# Reshaping a nanobody against a DUF3019 protein

The target is a DUF3019 domain-containing protein from Gammaproteobacteria.

Target sequence: MWLCLIAFGACRVLAQQPQHNVELNVVPRICILSEDSKECDEKVHLVWESAEIRSVCLYQGVDSIPLQCWENVSTGELNYSLSVDESVEFQLRDYHNDLIVLANTEFKVVHDKKKYRRSRRNPWSFF

Starting nanobody: QVQLVESGGSLVQPGGSLRLSCAASGRISSLFRMGWFRQAPGKEREFVAAIFWKSGNTNYADSAKGRFTLSRDNTKNTVYLQMNSLKPDDTAVYYCAAEDVSKRPGGTEGFVYWGQGTQVTVSS

Predicted starting complex, target first:
Amino acid sequence: MWLCLIAFGACRVLAQQPQHNVELNVVPRICILSEDSKECDEKVHLVWESAEIRSVCLYQGVDSIPLQCWENVSTGELNYSLSVDESVEFQLRDYHNDLIVLANTEFKVVHDKKKYRRSRRNPWSFF
Amino acid sequence: QVQLVESGGSLVQPGGSLRLSCAASGRISSLFRMGWFRQAPGKEREFVAAIFWKSGNTNYADSAKGRFTLSRDNTKNTVYLQMNSLKPDDTAVYYCAAEDVSKRPGGTEGFVYWGQGTQVTVSS
């Protein structure tokens, strides 16, 4: 079943994917990137769980080479060092067919707004 | 298309240490896992340790845990197996092996590139 919600002139497919009974999570989920740093340097903990025994691989974004794979298990974890300046999607895909995405999660990068707030005497006074 | 060259096999005494090296060359851009297998005389080849190329995460067979350490040198496309507290049961030919992302049948069958092997002998 597919539900398409249109927002800001873009239609993201917000339809419920076929239920795979698989979850993927990343901790921490967010980095606030300061003006003094060019990248978020984080050691993230990725954990996936499945109701069924599966063979899977974990990918960063659209990369063709997986970070790690697991065979014939129902859960897995990975500690992984990131250096990124933009948000990153992680995908858990089927081991044998990497076109099948079973679960995903996002590590979010939020830019520090100190410069914006500091450079305006009262940024919201006219609104 | 990918060549794997092992080195470092030797005769050592029980309790000793040895470091094996495996250098990869050729069309290595699609490799995603490299590691070591071993085969003792009269026995089946068995998994020892492997490392995922992008994450650097390692997996070890129970017989290797705590004694062997697998590491990599990204600039040389080389993996190392540091073997400590060696026992006579560790005597075997050690093979470097690699898995290509395009050939994933699962299990040990996924390791499609193999080196020639290096002999490790542990005896007094």
């Amino acid at each position: 079943m597919w539900l398409c919600l249109i927002a800001f002139g873009a239609c993201r497919v917000l339809a419920q994917q076929p239920q795979h009974n698989v979850e993927l999570n990343v901790v921490p989920r967010i980095c606030i990137l300061s003006e003094d740093s060019k990248e978020c340097d984080e050691k993230v903990h990725l954990v996936w769980e499945s109701a069924e025994i599966r063979s899977v691989c974990l990918y960063q974004g659209v990369d063709s080479i997986p970070l790690q794979c697991w065979e014939n298990v129902s859960t897995g974890e990975l500690n992984y060092s990131l250096s990124v300046d933009e948000s990153v999607e992680f995908q858990l895909r089927d081991y044998h067919n990497d076109l099948i995405v079973l679960a995903n999660t996002e590590f979010k990068v939020v830019h520090d707004k100190k410069k914006y707030r500091r450079s305006r005497r009262n940024p919201w006074s006219f609104f | 298309q990918v060549q794997l060259v092992e080195s470092g096999g030797s005769l050592v005494q029980p309790g000793g240490s040895l470091r094996l090296s495996c250098a990869a060359s050729g069309r290595i851009s699609s490799l995603f896992r490299m590691g070591w297998f071993r085969q003792a005389p009269g026995k089946e080849r068995e998994f020892v340790a492997a490392i995922f190329w992008k994450s650097g995460n390692t997996n070890y067979a129970d017989s290797a845990k705590g004694r062997f350490t697998l590491s990599r040198d990204n600039t040389k496309n080389t993996v190392y197996l540091q073997m400590n507290s060696l026992k006579p049961d560790d005597t075997a030919v050690y093979y470097c092996a690699a898995e290509d992302v395009s050939k994933r049948p699962g299990g040990t069958e996924g390791f499609v590139y193999w080196g020639q092997g290096t002999q490790v002998t542990v005896s007094s």

The site combines target strands, including Leu67 to Cys69, Glu71 and Leu78, with loops bearing Asp63 to Pro66, Tyr95 and His96. Numbering runs sequentially along each chain, without an antibody scheme. All structures and outcomes come from comparing computed predictions, and none is measured.

## Trial 1

Changing binder Ser30 to Ile and Arg104 to Asn makes predicted binding far worse. In CDR1, Ser30 only grazes target Ile65. In CDR3, Arg104 rests against target Tyr95, hydrogen-bonds to Tyr59 and His96, and forms a salt bridge with Asp98. The variant cannot be placed reliably, but short, neutral Asn probably cannot reproduce that network.

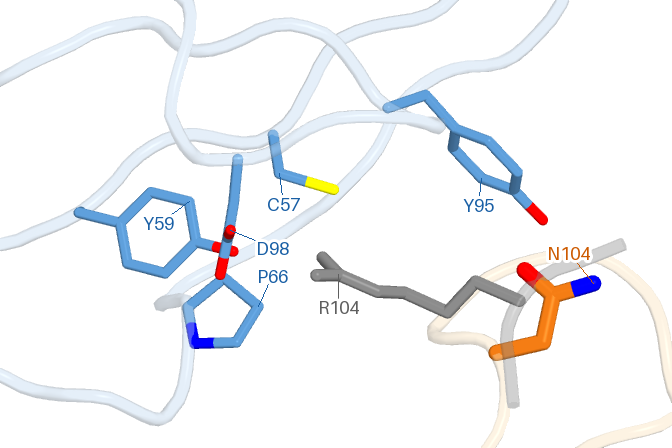
Arg104 to Asn (old side chain gray, new orange), with target residues including Tyr59, Tyr95 and Asp98 in blue. In every panel, a dashed line is a polar contact in that particular model; some don't hold up in repeat predictions, and the text doesn't count them.

## Trial 2

With Phe52 to Arg and Glu99 to Gln, the nanobody is predicted to bind far worse than the incumbent, still the starting design. Phe52 in CDR2 lies against target Gln68 and Cys69, while Glu99 in CDR3 hydrogen-bonds to target Tyr95. No dependable complex emerges; putting a charge where the ring sits may be costly.

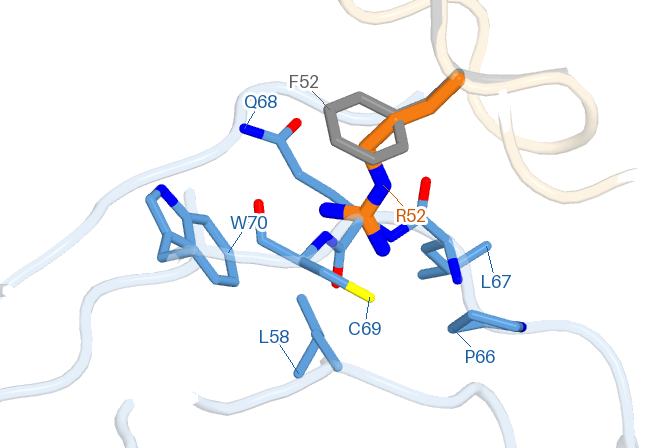
Phe52 to Arg, overlaid on the earlier pose beside target Gln68 and Cys69.

## Trial 3

Binder Ser29 to Pro and Phe52 to Leu give much worse predicted binding. Ser29 in CDR1 scarcely reaches target Ile65, though proline could distort its loop. Leu keeps position 52 hydrophobic but lacks the flat ring. Without a trustworthy pose, either explanation remains open.

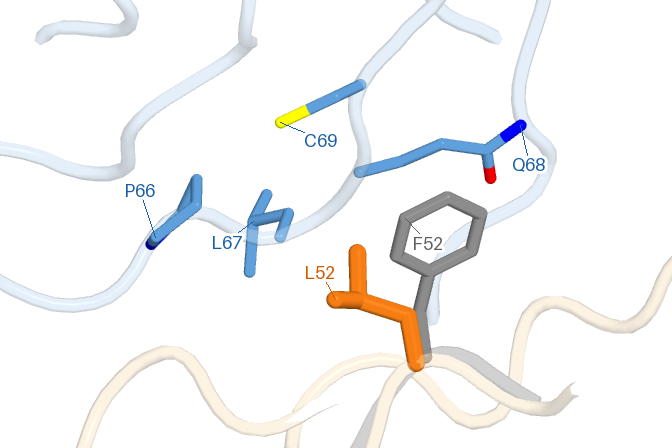
Phe52 to Leu, superposed on the earlier pose near target Pro66 through Cys69.

## Trial 4

A binder carrying Phe32 to Leu and Phe52 to Leu is predicted to bind far worse. Phe32 in CDR1 covers target Pro66 and Cys69, so the two original rings meet the same cysteine. The new placement is uncertain, but two leucines plausibly leave this patch underfilled.

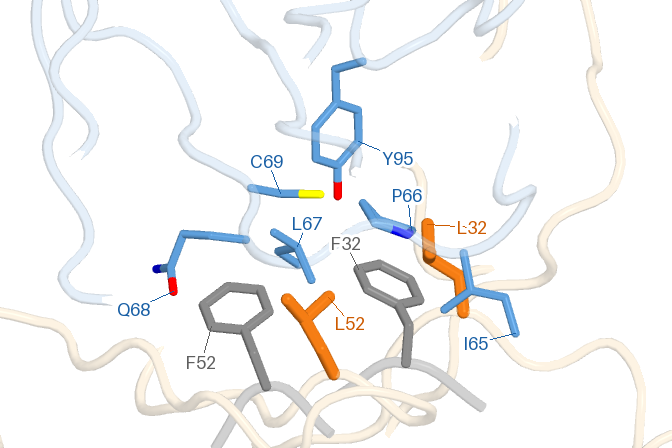
Phe32 to Leu and Phe52 to Leu, with target Pro66, Gln68 and Cys69.

## Trial 5

In CDR3, Val101 to Leu and Arg104 to Lys sharply worsen predicted binding. Both are conservative, yet no reliable pose results. Leu may crowd target Ile65, against which Val sits, or Lys may miss some of arginine's polar partners.

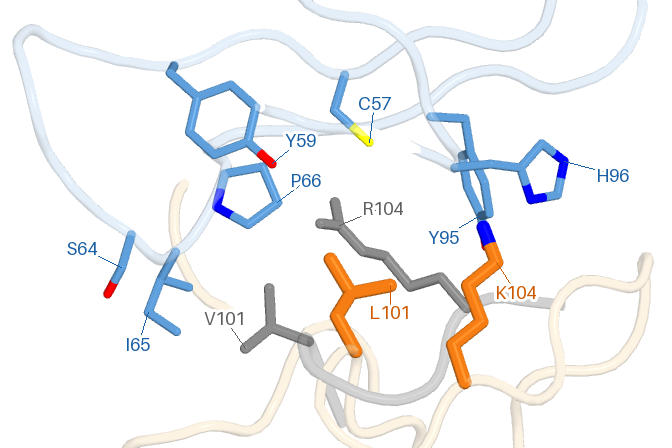
Val101 to Leu and Arg104 to Lys, overlaid on the earlier pose near target Ile65 and Tyr95.

## Trial 6

Pairing binder Ser29 to Ile with Phe52 to Arg leaves predicted binding far worse, and the docking uncertain. Since Ser29 contributes little contact, losing the ring against target Gln68 and Cys69 is the likelier cause.

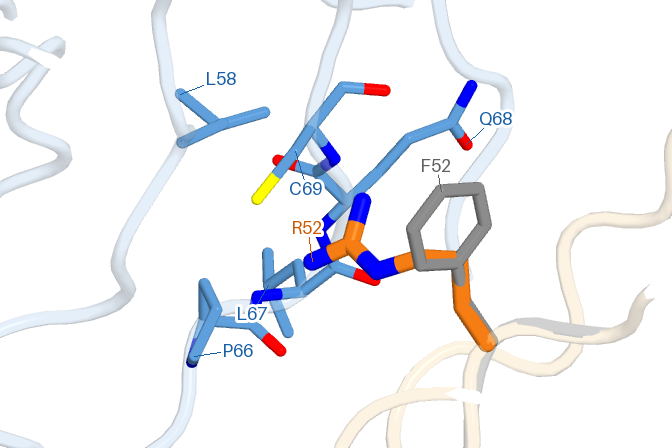
Phe52 to Arg, laid over the earlier pose by target Leu67, Gln68 and Cys69.

## Trial 7

With Phe52 to Ile and Gly107 to Arg, the nanobody is predicted to bind much worse. Branched Ile may fit poorly where the ring lies. Gly107 in CDR3 hydrogen-bonds through its backbone to target Glu71; Arg might seem a natural partner for that acid, but no credible pose supports this.

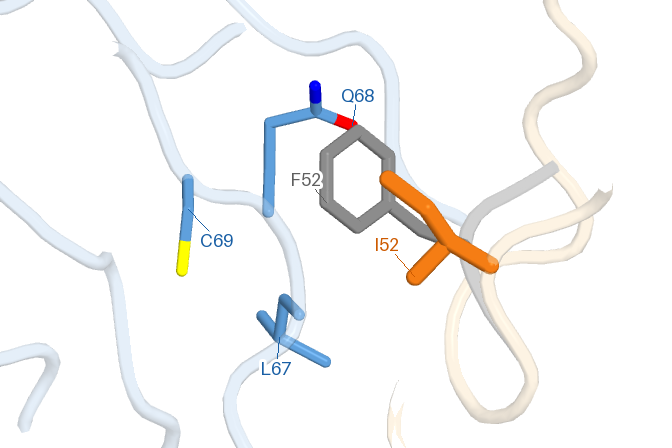
Phe52 to Ile, with target Leu67, Gln68 and Cys69.

## Trial 8

Asn57 to Gln in CDR2 and Pro105 to Gln in CDR3 yield a design predicted to bind better, and both enter the incumbent. Asn57 hydrogen-bonds to target Gln68 and touches Leu78, whereas Gln57 simply leans on Gln68. Binder Ser55 now hydrogen-bonds to Gln68 and gains a backbone-to-backbone bond with target Leu67. Binder Phe32 also reaches Gln68, although Arg104 loses its bond to target Tyr59. Position 105 stays peripheral. CDR2 may be seating better along the strand, but neither replacement can take sole credit.

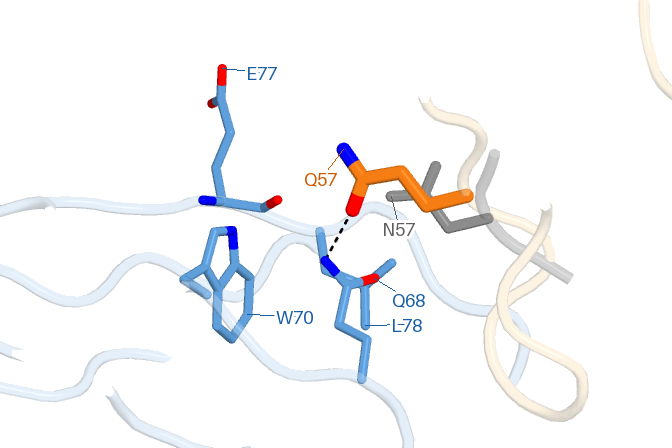
Asn57 to Gln, with target Gln68, Trp70, Glu77 and Leu78.

## Trial 9

Binder Ser30 to Glu and Gly107 to Gln make predicted binding far worse than the new incumbent's. Position 30 still grazes target Ile65, and 107 keeps its backbone bond to target Glu71. Binder Phe32 and Ser55 lose their packing against target Gln68, which hardly explains so large a drop.

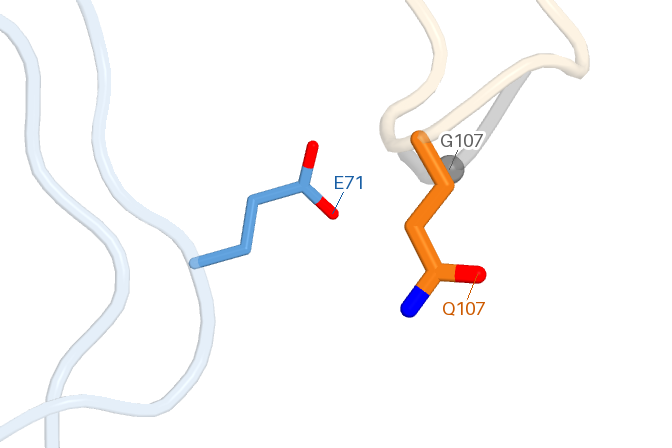
Gly107 to Gln beside target Glu71.

## Trial 10

After Phe52 to Leu and Gln57 to Tyr, the nanobody is predicted to bind far worse. Both incumbent residues rest on target Gln68. Shrinking one while enlarging the other may spoil that shared fit, though the new geometry is unresolved.

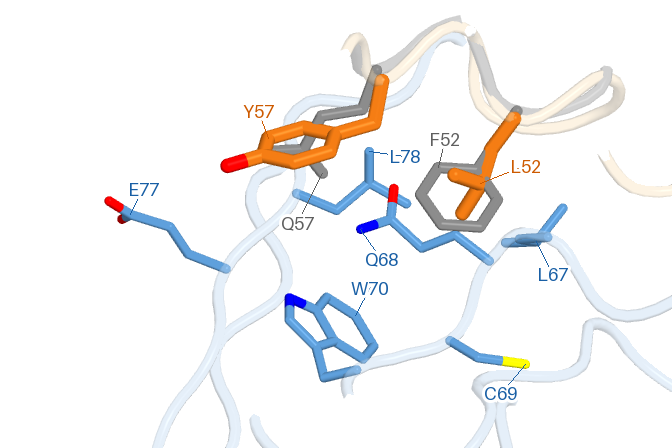
Phe52 to Leu and Gln57 to Tyr, superposed on the earlier pose near target Gln68 and Leu78.

## Trial 11

Leu31 to Trp in CDR1 and Gly106 to Lys in CDR3 greatly worsen predicted binding. Leu31 just brushes target Ile65, and the Gly106 backbone hydrogen-bonds to target Tyr95. Either the indole's bulk or the added positive charge could interfere; there is no reliable complex to distinguish them.

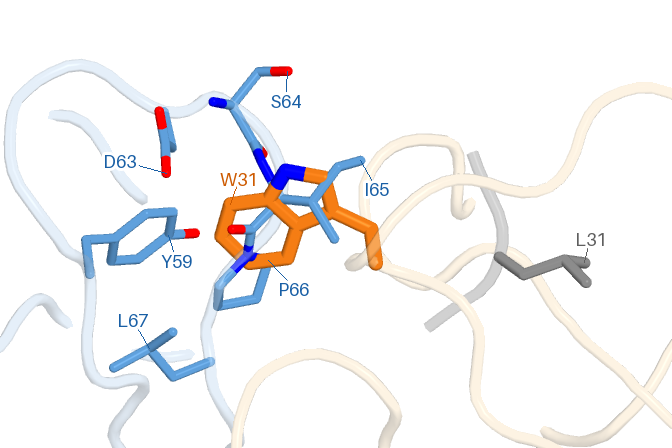
Leu31 to Trp, overlaid on the earlier pose near target Asp63 through Leu67.

## Trial 12

With Arg104 to Lys and Gly106 to Glu, the nanobody is predicted to bind better, and both replacements carry forward. Lys104 preserves the packing on target Tyr95 and the bond to its backbone, while trading target Cys69 for Cys57. Glu106 keeps glycine's backbone bond, adds hydrogen bonds to the target's Ser55, Asn72 and His96, and lies against its Glu71, Tyr95 and His96. Binder Gln105 gains a backbone bond to Tyr95, while Phe32 leaves target Gln68.

The new polar network plausibly outweighs repulsion from Glu71, although Glu106 is never tested alone. Lys104 is evidently acceptable here, which shifts suspicion in trial 5 toward Leu101.

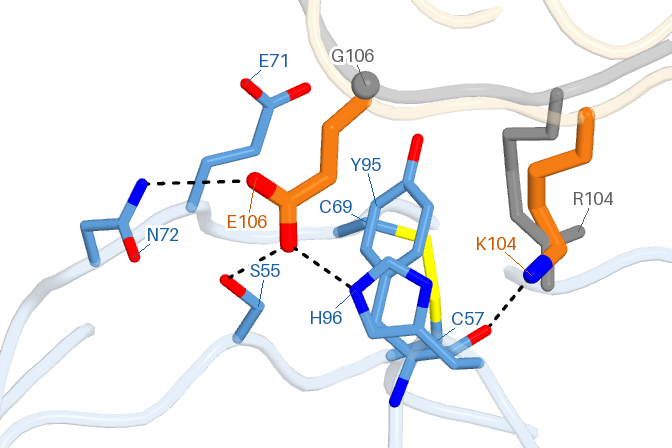
Arg104 to Lys and Gly106 to Glu, with target Ser55, Glu71, Asn72, Tyr95 and His96.

## Trial 13

Binder Leu31 to Arg and Phe32 to His give far worse predicted binding than the updated incumbent. No convincing pose forms. Leu31 makes little contact, so the smaller, more polar ring facing target Pro66 and Cys69 is a reasonable suspect.

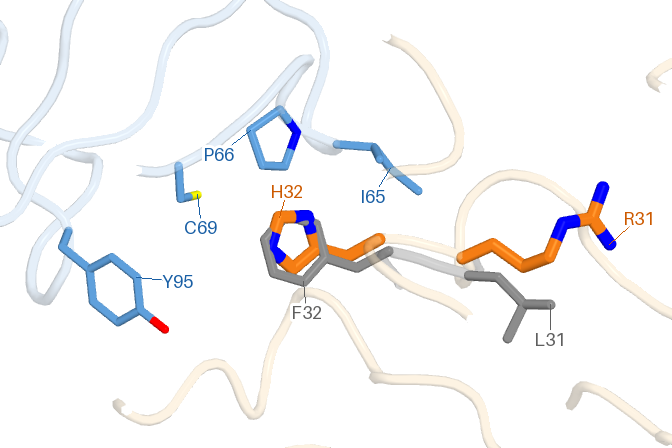
Leu31 to Arg and Phe32 to His, with target Ile65, Pro66 and Cys69.

## Trial 14

Phe32 to Tyr and Lys54 to Arg produce a nanobody predicted to bind worse. Tyr32 still covers target Pro66 and Cys69. In CDR2, Arg54 retains lysine's salt bridge to target Asp63 and contact with Leu67, but shifts its packing from Ile65 to Pro66 and bonds to the Ile65 backbone. Binder Phe52 loses target Cys69, and binder Glu106 its bond to target Asn72, suggesting that the larger side chains nudge the whole interface.

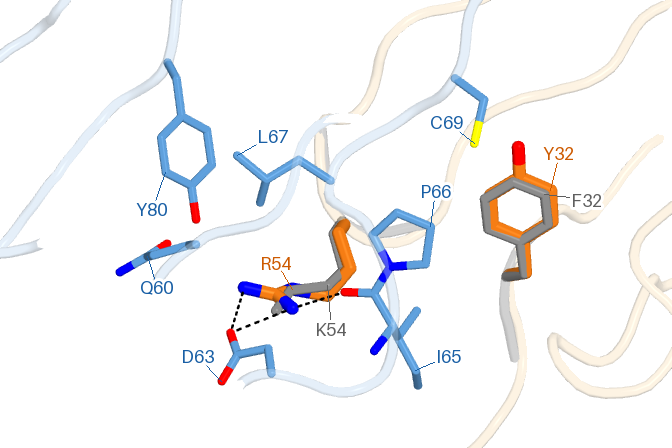
Phe32 to Tyr and Lys54 to Arg, with target Asp63, Ile65, Pro66 and Cys69.

## Trial 15

Combining binder Phe32 to His with Ser55 to Thr makes predicted binding much worse. The incumbent's Ser55 hydrogen-bonds to target Leu67 and Gln68 and nestles against Leu78. The pose is uncertain, but threonine's methyl may crowd this spot, and His32 again changes a hydrophobic contact.

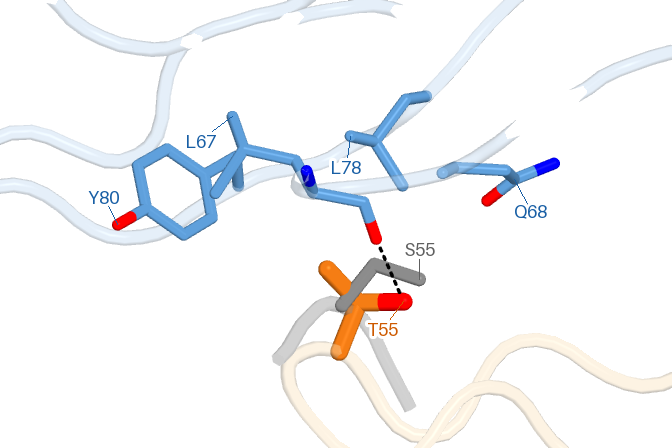
Binder Ser55 to Thr, with target Leu67, Gln68, Leu78 and Tyr80.

## Trial 16

With Phe32 to Gly and Ser55 to Ala, the nanobody is predicted to bind far worse. Gly removes the ring over target Pro66, and Ala removes the hydroxyl serving the target strand. Either loss could explain why no dependable pose appears.

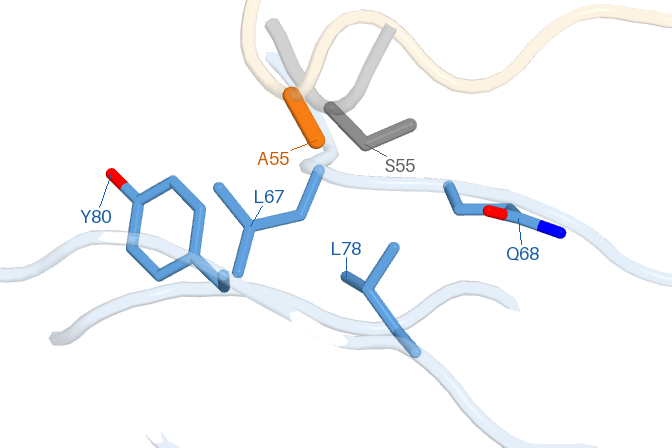
Binder Ser55 to Ala, with target Leu67, Gln68, Leu78 and Tyr80.

## What the target wants

The best design comes from trial 12 and is predicted to bind far better than the start. It carries Asn57 to Gln, Arg104 to Lys, Pro105 to Gln and Gly106 to Glu.

Final sequence: QVQLVESGGSLVQPGGSLRLSCAASGRISSLFRMGWFRQAPGKEREFVAAIFWKSGQTNYADSAKGRFTLSRDNTKNTVYLQMNSLKPDDTAVYYCAAEDVSKKQEGTEGFVYWGQGTQVTVSS

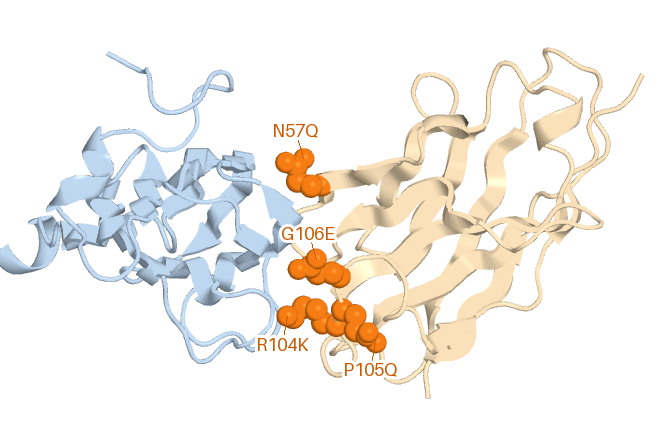
The final complex, with the target pale blue, the binder pale orange and side chains differing from the start as orange spheres.

The predictions favor phenylalanines at binder positions 32 and 52, covering target Pro66, Gln68 and Cys69. In CDR2 they favor Lys54 opposite target Asp63, a small hydroxyl-bearing Ser55 along the strand, and Gln57 against target Gln68 and Leu78. In CDR3 they favor compact Val101 on target Ile65, Lys104 and Gln105 beside target Tyr95, Glu106 reaching the target's Ser55, Asn72 and His96, and Gly107 next to target Glu71.

They argue against replacing either phenylalanine, altering binder Ser55, or enlarging positions 101 and 107. Because every trial changes two residues, these individual preferences remain inferences.